Student: The target is a DUF448 domain-containing protein from a Clostridiales bacterium: MRKIKNTRKCKGCFQSILKTKENIQENKYIQLVIDKNIKDDNRIVISEKLDIQGMGRTIYLCRKEECIKNAIKKRTIERYYNISLTEEEKEKLKTYAKK

The starting nanobody, numbered sequentially along its chain, is: DVQLVESGGGLVQPGGSLRLSCAYSGSISDDSLRDWYRQAPGKERELVAGIIIEADIPADSTNYADSVKGRFTISRDSAKNTVYLQMNSLKPEDTAVYYCNAFAGRGGTLKDYWGQGTQVTVSS

The predicted pose of the binder on its target:
């Protein structure tokens, strides 16, 4: 029996992310999307449960400091959604890094 | 081991065109960012154009700095391991050293690989 693929790629390191109950409980990842209808910094919708649906294409990131820093440094979110992140939004993303 | 080599820079009049090439050699991951940056004297290096390459997706995602949209086009030829920057309607403010960059995996770790740069000068 073939199951629906439960794998995504981190946009900070390109390694595979398995959307398993264990990985979600261990809070290793975030999923995010930009709601273009919102003009302030609440436009970044983030889920630690990886459960965003119905908002178009989403981005996954490992909560490793390196992955979040790489995504900000390389402007991966900005390129993906064709937006500019404010310094406040960048700092918000950094708060999701686990040490 | 991984080398990026730029070519195609030079001196051109305003309104002219240049095509930059970035050939890479060596082994890097199929998933990568392939970018052109530029740095003018006294300014910070800035992203000009980029490609997000995802091995499982047939179409590349491209992006551009606002200052070059509509004038510059980034593309690649995977068979030649080459990324191009077509620069049209060049302006004096486009004068800079242009660098190609790959952000890609090697041995399980993502790294930046930089070319040595090619000078583009737009002057009368």
């Amino acid at each position: 029996m073939r199951k629906i693929k439960n794998t995504r790629k981190c946009k900070g390191c390109f390694q595979s992310i398995l959307k398993t109950k264990e990985n979600i409980q261990e809070n290793k990842y975030i999923q995010l999307v930009i709601d273009k209808n919102i003009k302030d910094d609440n436009r970044i919708v983030i889920s630690e449960k990886l459960d965003i649906q119905g908002m178009g294409r989403t981005i996954y990131l490992c909560r490793k400091e390196e992955c979040i820093k790489n995504a900000i440094k390389k402007r991966t979110i900005e390129r993906y959604y064709n937006i500019s992140l404010t310094e406040e939004e960048k700092e918000k993303l950094k708060t999701y890094a686990k040490k | 081991d991984v080398q990026l080599v730029e070519s195609g820079g030079g001196l051109v009049q305003p309104g002219g065109s240049l095509r930059l090439s970035c050939a890479y050699s060596g082994s890097i991951s199929d998933d990568s960012l392939r970018d052109w940056y530029r740095q003018a004297p006294g300014k910070e290096r800035e992203l000009v154009a980029g490609i997000i390459i995802e091995a499982d997706i047939p179409a590349d995602s491209t992006n551009y700095a606002d200052s070059v949209k509509g004038r510059f086009t980034i593309s690649r030829d995977s068979a030649k391991n080459t990324v191009y920057l077509q620069m049209n309607s060049l302006k004096p403010e486009d004068t800079a050293v242009y660098y190609c960059n790959a952000f890609a995996g090697r041995g399980g770790t993502l790294k930046d690989y930089w070319g040595q740069g090619t000078q583009v000068t737009v002057s009368s």

Tutor: All structures and binding effects here are computed, not measured, and may be mistaken.

Student: What happens to binding with aspartate 31 to glutamate, threonine 109 to serine and aspartate 112 to threonine?

Tutor: It probably deteriorates, and no reliable pose emerges. In the starting design, CDR1's Asp31 forms a salt bridge with target Lys9 and rests against Phe14. In CDR3, Asp112 pairs with target Lys73 and Lys74, while Thr109 has no lasting contact. Glutamate keeps its charge but threonine has none, so position 112 is my suspect. The start remains the baseline.

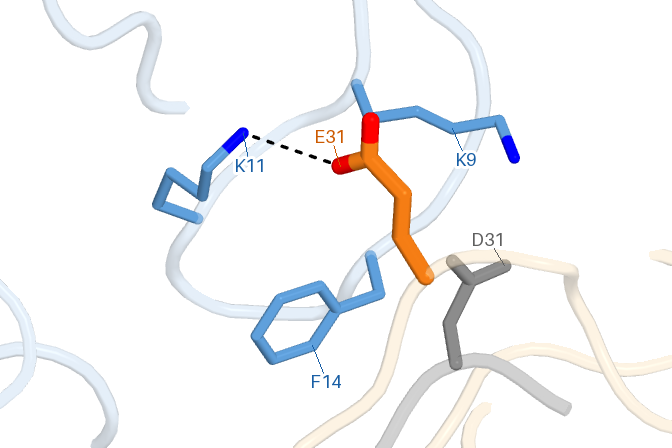
Aspartate 31 to glutamate near target Lys9, Lys11 and Phe14, with the old side chain gray, the new one orange and the target blue. Dashes in these pictures mark polar contacts in a single prediction; the description keeps to bonds found in a majority of the models.

Student: Predict the consequence of aspartate 31 to tyrosine with glycine 108 to threonine.

Tutor: Probably no change in engagement, so the baseline stays. Tyr31 gives up target Lys9 and Phe14, and CDR3's Thr108 loses glycine's faint touch on Gln15. Binder Ser32, Ala55 and Ile57 settle against target Phe14, Lys9 and Arg57 respectively, perhaps compensating.

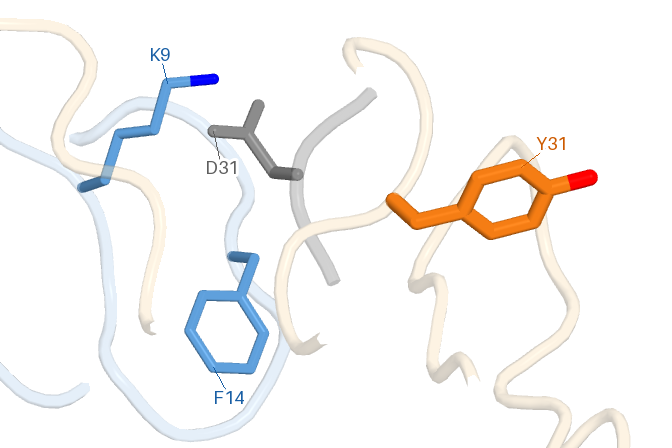
Aspartate 31 to tyrosine, with target Lys9 and Phe14.

Student: Should I expect leucine 33 to isoleucine with isoleucine 57 to glutamate to boost binding?

Tutor: Yes, a boost is likely, and this becomes the baseline. CDR1's Ile33 lies against target Phe14 and Lys74, as leucine did. Position 57, in CDR2, still only grazes target Arg57, though an acid may suit this basic surface. Binder Asp35 gains a salt bridge to target Lys74, and binder Ile52 and Glu54 reach Phe14. Neither substitution can take sole credit.

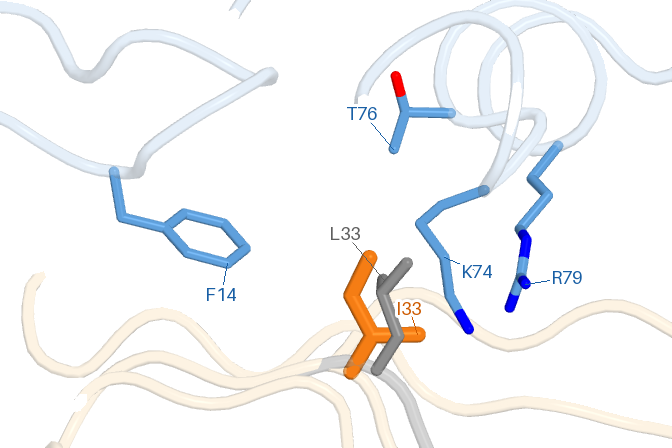
Leucine 33 to isoleucine, with target Phe14, Lys74, Thr76 and Arg79.

Student: How does binding respond to phenylalanine 103 to tryptophan and leucine 110 to methionine?

Tutor: It probably stays level, leaving the baseline unchanged. Both CDR3 positions keep their target partners: Asn70 and Lys74 for 103, Cys13 and Phe14 for 110. The new side chains remain hydrophobic, but some contacts elsewhere lapse, including binder Ile52's with Phe14.

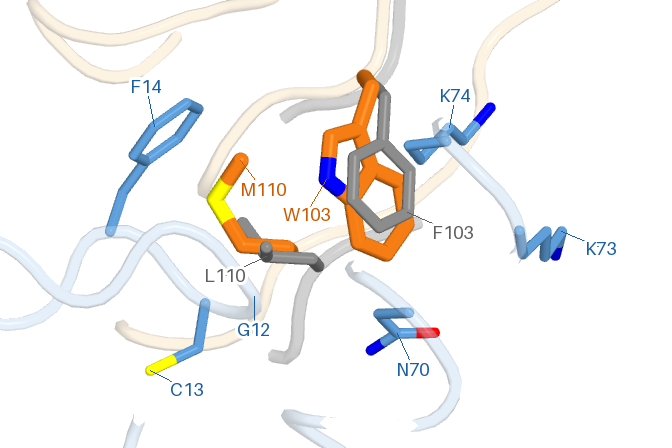
Phenylalanine 103 to tryptophan and leucine 110 to methionine, with target Cys13, Phe14, Asn70 and Lys74.

Student: Predict the effect of aspartate 31 to tyrosine with aspartate 112 to serine.

Tutor: Probably much weaker engagement, with no trustworthy pose, so we keep the baseline. This removes the acid facing target Lys9 and the one facing Lys73 and Lys74. Tyr31 is tolerated in the earlier design, which points toward Asp112, or toward losing both charges together.

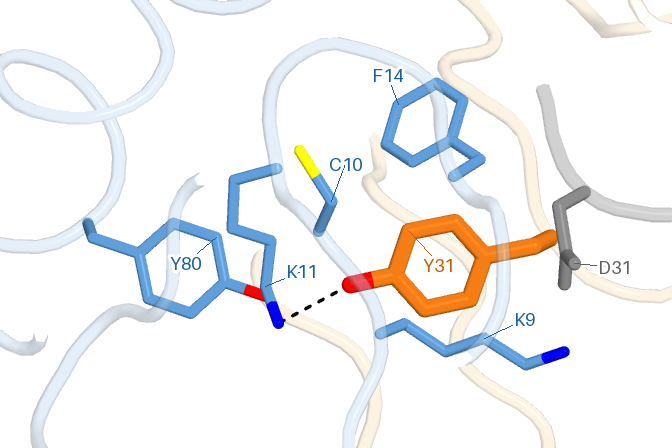
Aspartate 31 to tyrosine, with target Lys9, Lys11 and Phe14.

Student: Would glycine 50 to leucine with phenylalanine 103 to threonine boost binding?

Tutor: No, expect no change, and the baseline holds. CDR2's Leu50 leans on target Arg79, which glycine hardly reached. The small, polar Thr103 leaves Asn70 and Lys74 and hydrogen-bonds to Arg79. The pose moves, with binder Ile33 trading target Lys74 for Thr76 and Arg79, so gains and losses seem to cancel.

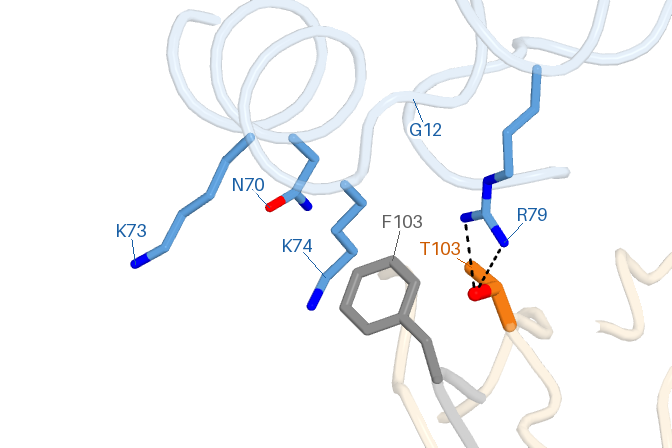
Phenylalanine 103 to threonine, with target Asn70, Lys74 and Arg79.

Student: What happens with isoleucine 33 to glutamate, glutamate 54 to glutamine and leucine 110 to valine?

Tutor: Binding probably deteriorates sharply, with no dependable pose, and the baseline stands. All three original residues touch target Phe14. The design puts a charge beside that ring at 33, shortens the hydrophobic side chain at 110, and neutralizes CDR2's partner for target Lys11 at 54. Any of these could hurt.

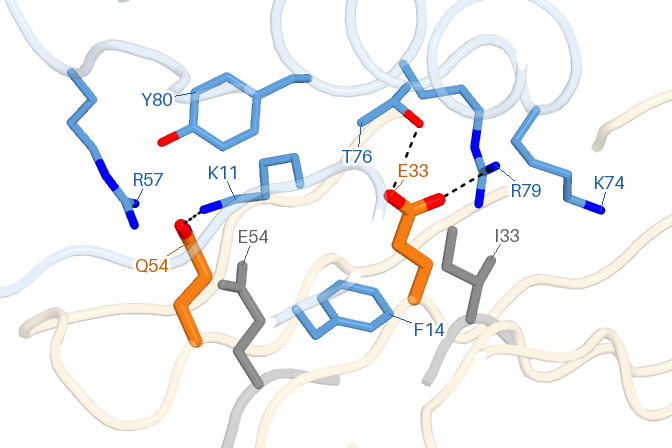
Isoleucine 33 to glutamate and glutamate 54 to glutamine, with target Lys11, Phe14 and Lys74.

Student: Predict the consequence of serine 32 to valine, phenylalanine 103 to methionine and aspartate 112 to tryptophan.

Tutor: Probably far weaker engagement, again without a reliable pose, so this is dropped. CDR1's Ser32 only skims target Phe14, and 103 has already accepted a nonaromatic residue. The likelier cause is a bulky, neutral ring replacing the acid beside target Lys73 and Lys74, though that substitution is not isolated.

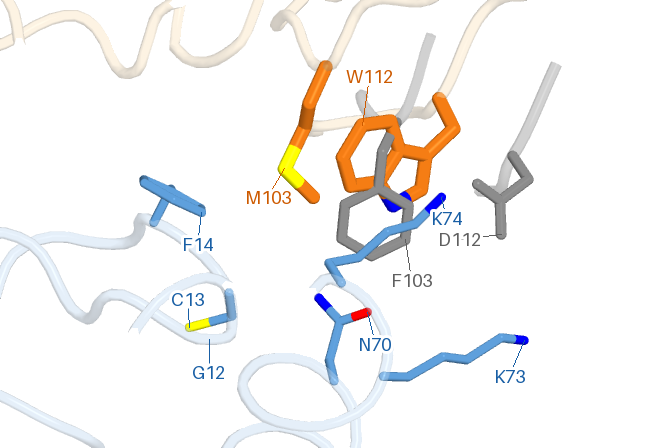
Phenylalanine 103 to methionine and aspartate 112 to tryptophan, with target Asn70, Lys73 and Lys74.

Student: Should I expect a boost from aspartate 31 to tyrosine with glutamate 57 to glutamine?

Tutor: No, expect level binding, and the same baseline. Tyr31 loses the salt bridge but lies against target Lys9 and Phe14. Gln57 swaps a glancing contact with target Arg57 for one with Arg2. Neither acid seems essential in this setting.

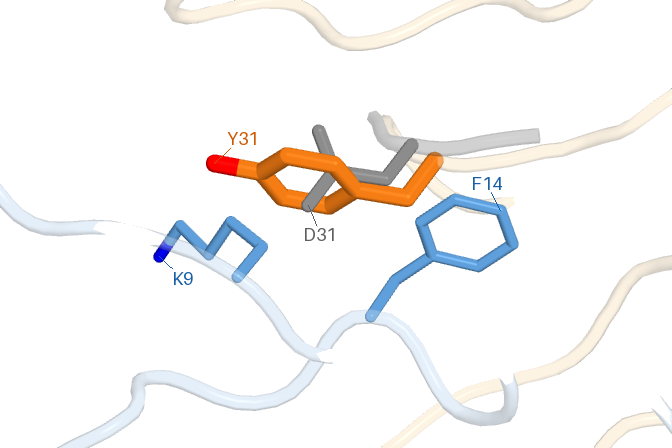
Aspartate 31 to tyrosine, beside target Lys9 and Phe14.

Student: What do isoleucine 33 to leucine and leucine 110 to isoleucine do to binding?

Tutor: It probably stays level, and neither is kept. Leu33 still meets target Phe14 and Lys74, and Ile110 still meets Cys13 and Phe14. The contacts that arrived with Ile33 and Glu57 disappear, while framework Leu47 reaches target Arg79. Both positions seem to accept either isomer.

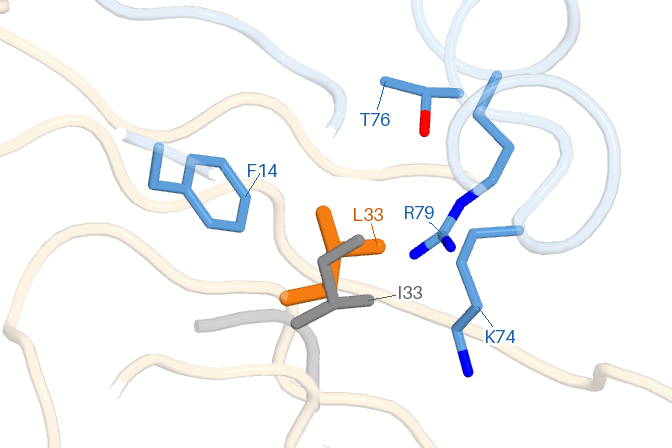
Isoleucine 33 to leucine, with target Phe14, Lys74, Thr76 and Arg79.

Student: Predict the effect of serine 32 to tyrosine, isoleucine 52 to methionine and glycine 105 to proline.

Tutor: Probably stronger engagement, making this the baseline. CDR2's longer, flexible Met52 keeps target Phe14 and Arg79 and adds Thr76. Binder Asp56 gains a salt bridge to target Arg8 and hydrogen bonds with Lys9 and Arg57. Tyr32 and Pro105 make no consistent contact, although proline may stiffen CDR3. The credit belongs to the set.

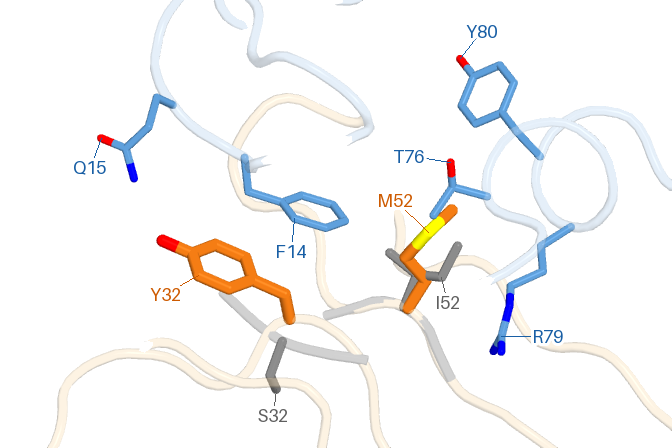
Isoleucine 52 to methionine and serine 32 to tyrosine, with target Phe14, Gln15, Thr76 and Arg79.

Student: Is a boost likely from glutamate 57 to aspartate with proline 58 to leucine?

Tutor: No, expect a decline, so the baseline stays. In this baseline, binder Glu57 is well connected, forming salt bridges with target Arg8, Lys11 and Arg57 and a hydrogen bond with Tyr80. Aspartate holds none of these, plausibly because it is shorter. Leu58 keeps target Arg57 but loses Ile4, and removing proline may loosen CDR2.

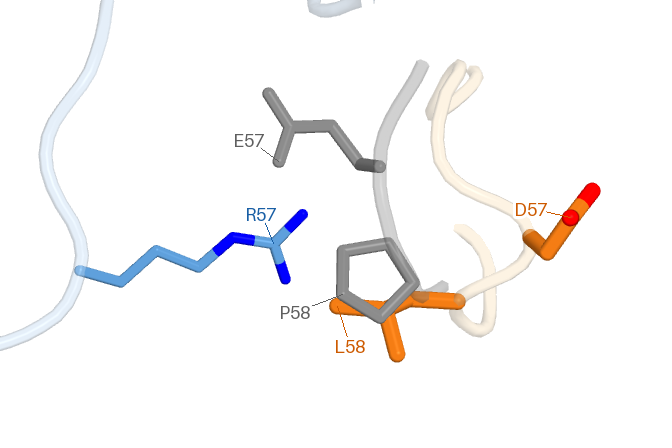
Glutamate 57 to aspartate and proline 58 to leucine near target Arg57, with the old binder laid onto the new pose.

Student: What happens with phenylalanine 103 to tryptophan and leucine 110 to methionine on this baseline?

Tutor: Binding probably improves, and both are carried forward. Trp103's larger ring now reaches target Phe14 as well as Asn70 and Lys74, while Met110 keeps Cys13 and Phe14. Some contacts go, including binder Asp112's bridge to Lys73. The same pair is neutral earlier, so its value apparently depends on the surrounding residues.

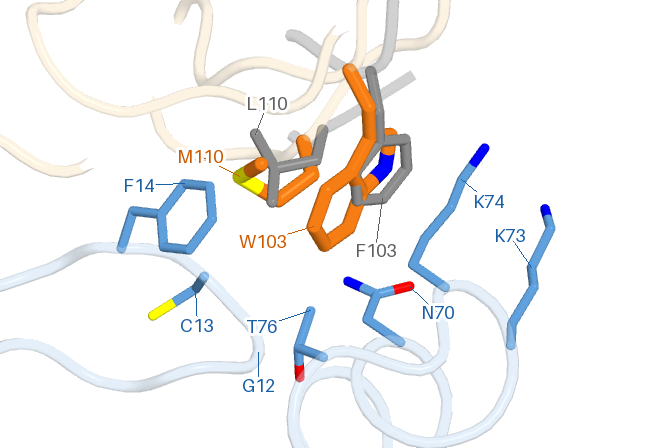
Phenylalanine 103 to tryptophan and leucine 110 to methionine, with target Cys13, Phe14, Asn70 and Lys74.

Student: Predict the consequence of glycine 50 to glutamate with methionine 110 to glycine.

Tutor: Probably much weaker engagement, with no convincing pose, and the baseline is retained. Glycine removes the side chain covering target Cys13 and Phe14. Glu50 might seem to suit nearby target Arg79, but it either fits poorly or cannot make up that loss.

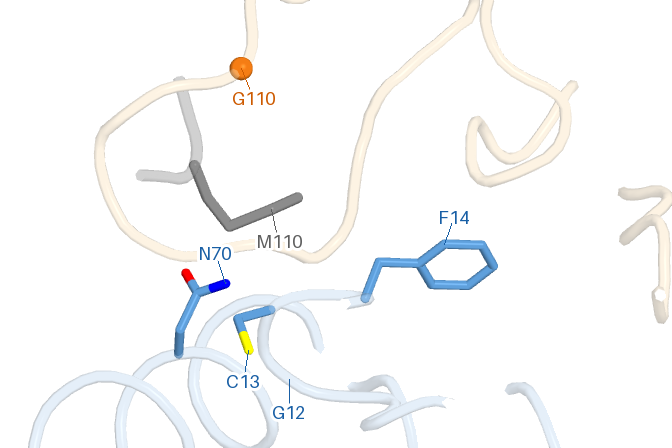
Methionine 110 to glycine, with target Gly12, Cys13, Phe14 and Asn70.

Student: Should I expect aspartate 56 to asparagine with methionine 110 to arginine to boost binding?

Tutor: No, expect a steep decline and no reliable pose, so both are dropped. CDR2's Asp56 holds target Arg57 through a backbone hydrogen bond, which asparagine could in principle keep. Arg110 is more suspect, putting positive charge on the nonpolar Cys13 and Phe14 patch of an already basic target.

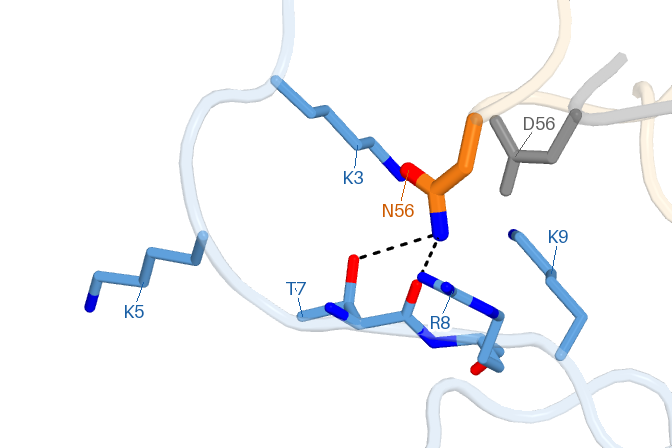
Aspartate 56 to asparagine, with target Lys5, Thr7, Arg8 and Lys9.

Student: What happens to binding with aspartate 35 to asparagine and threonine 109 to serine?

Tutor: It probably deteriorates greatly, leaving no credible pose, and the baseline stays. CDR1's Asp35 forms a salt bridge with target Arg79, which neutral asparagine cannot do. Thr109 has no stable contact, so I suspect the lost charge, though Ser109 also appears in an earlier design with weaker predicted binding.

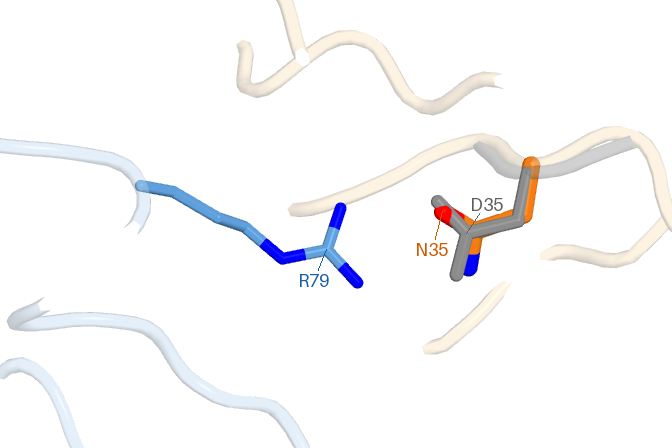
Aspartate 35 to asparagine near target Arg79, with the variant laid onto the earlier design's pose.

Student: Predict the effect of arginine 34 to methionine with aspartate 56 to threonine.

Tutor: Probably stronger engagement, and this becomes the baseline. Thr56 keeps the backbone hydrogen bond to target Arg57 and nestles against Asn6 and Thr7, so charge seems unnecessary there. Binder Pro105 now touches Phe14. CDR1's position 34 has no persistent contact either way, but removing arginine may reduce repulsion from the basic target. Their contributions cannot be separated.

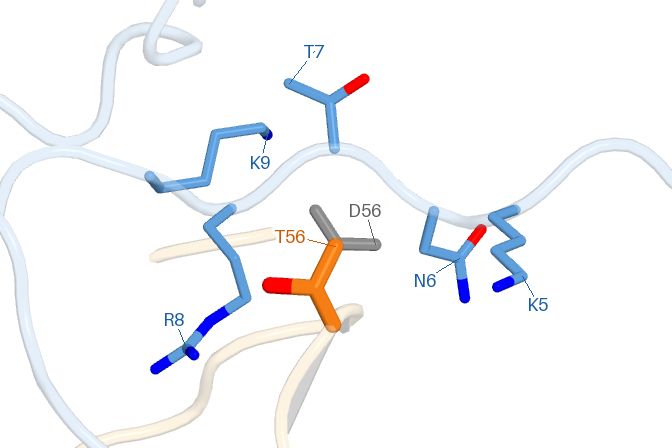
Aspartate 56 to threonine, with target Asn6, Thr7, Arg8 and Lys9.

Student: Which design is best overall?

Tutor: That last one, predicted to bind far better than the start, with a confidently modelled interface. It carries Tyr32, Ile33, Met34, Met52, Thr56, Glu57, Trp103, Pro105 and Met110: DVQLVESGGGLVQPGGSLRLSCAYSGSISDDYIMDWYRQAPGKERELVAGIMIEATEPADSTNYADSVKGRFTISRDSAKNTVYLQMNSLKPEDTAVYYCNAWAPRGGTMKDYWGQGTQVTVSS

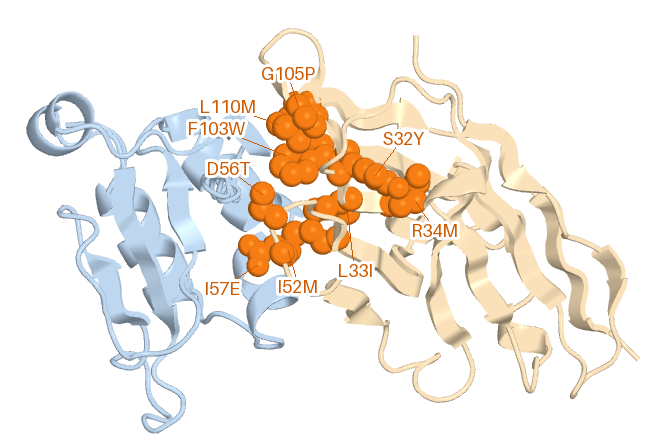
The final complex, with the target pale blue, the binder pale orange and side chains that differ from the start as orange spheres.

Student: So what does this target want from a binder?

Tutor: The predictions favor hydrophobic cover over target Phe14, ringed by acids that meet its lysines and arginines. That means isoleucine or leucine at binder position 33, methionine at 52, and a sizeable nonpolar residue at 110, where methionine pairs well with Trp103 in the later designs.

Among the binder's acids, they favor Asp35 facing target Arg79, Asp112 facing Lys74, Glu54 facing Lys11, and Glu57 reaching Arg8, Lys11 and Arg57. Position 31 is more forgiving, and 56 does well with threonine.

They disfavor neutralizing 35, 54 or 112, shortening Glu57 or replacing Pro58, putting charge at 33 or 110, and shrinking 110. Since every design combines substitutions, each of these single-position lessons remains an inference.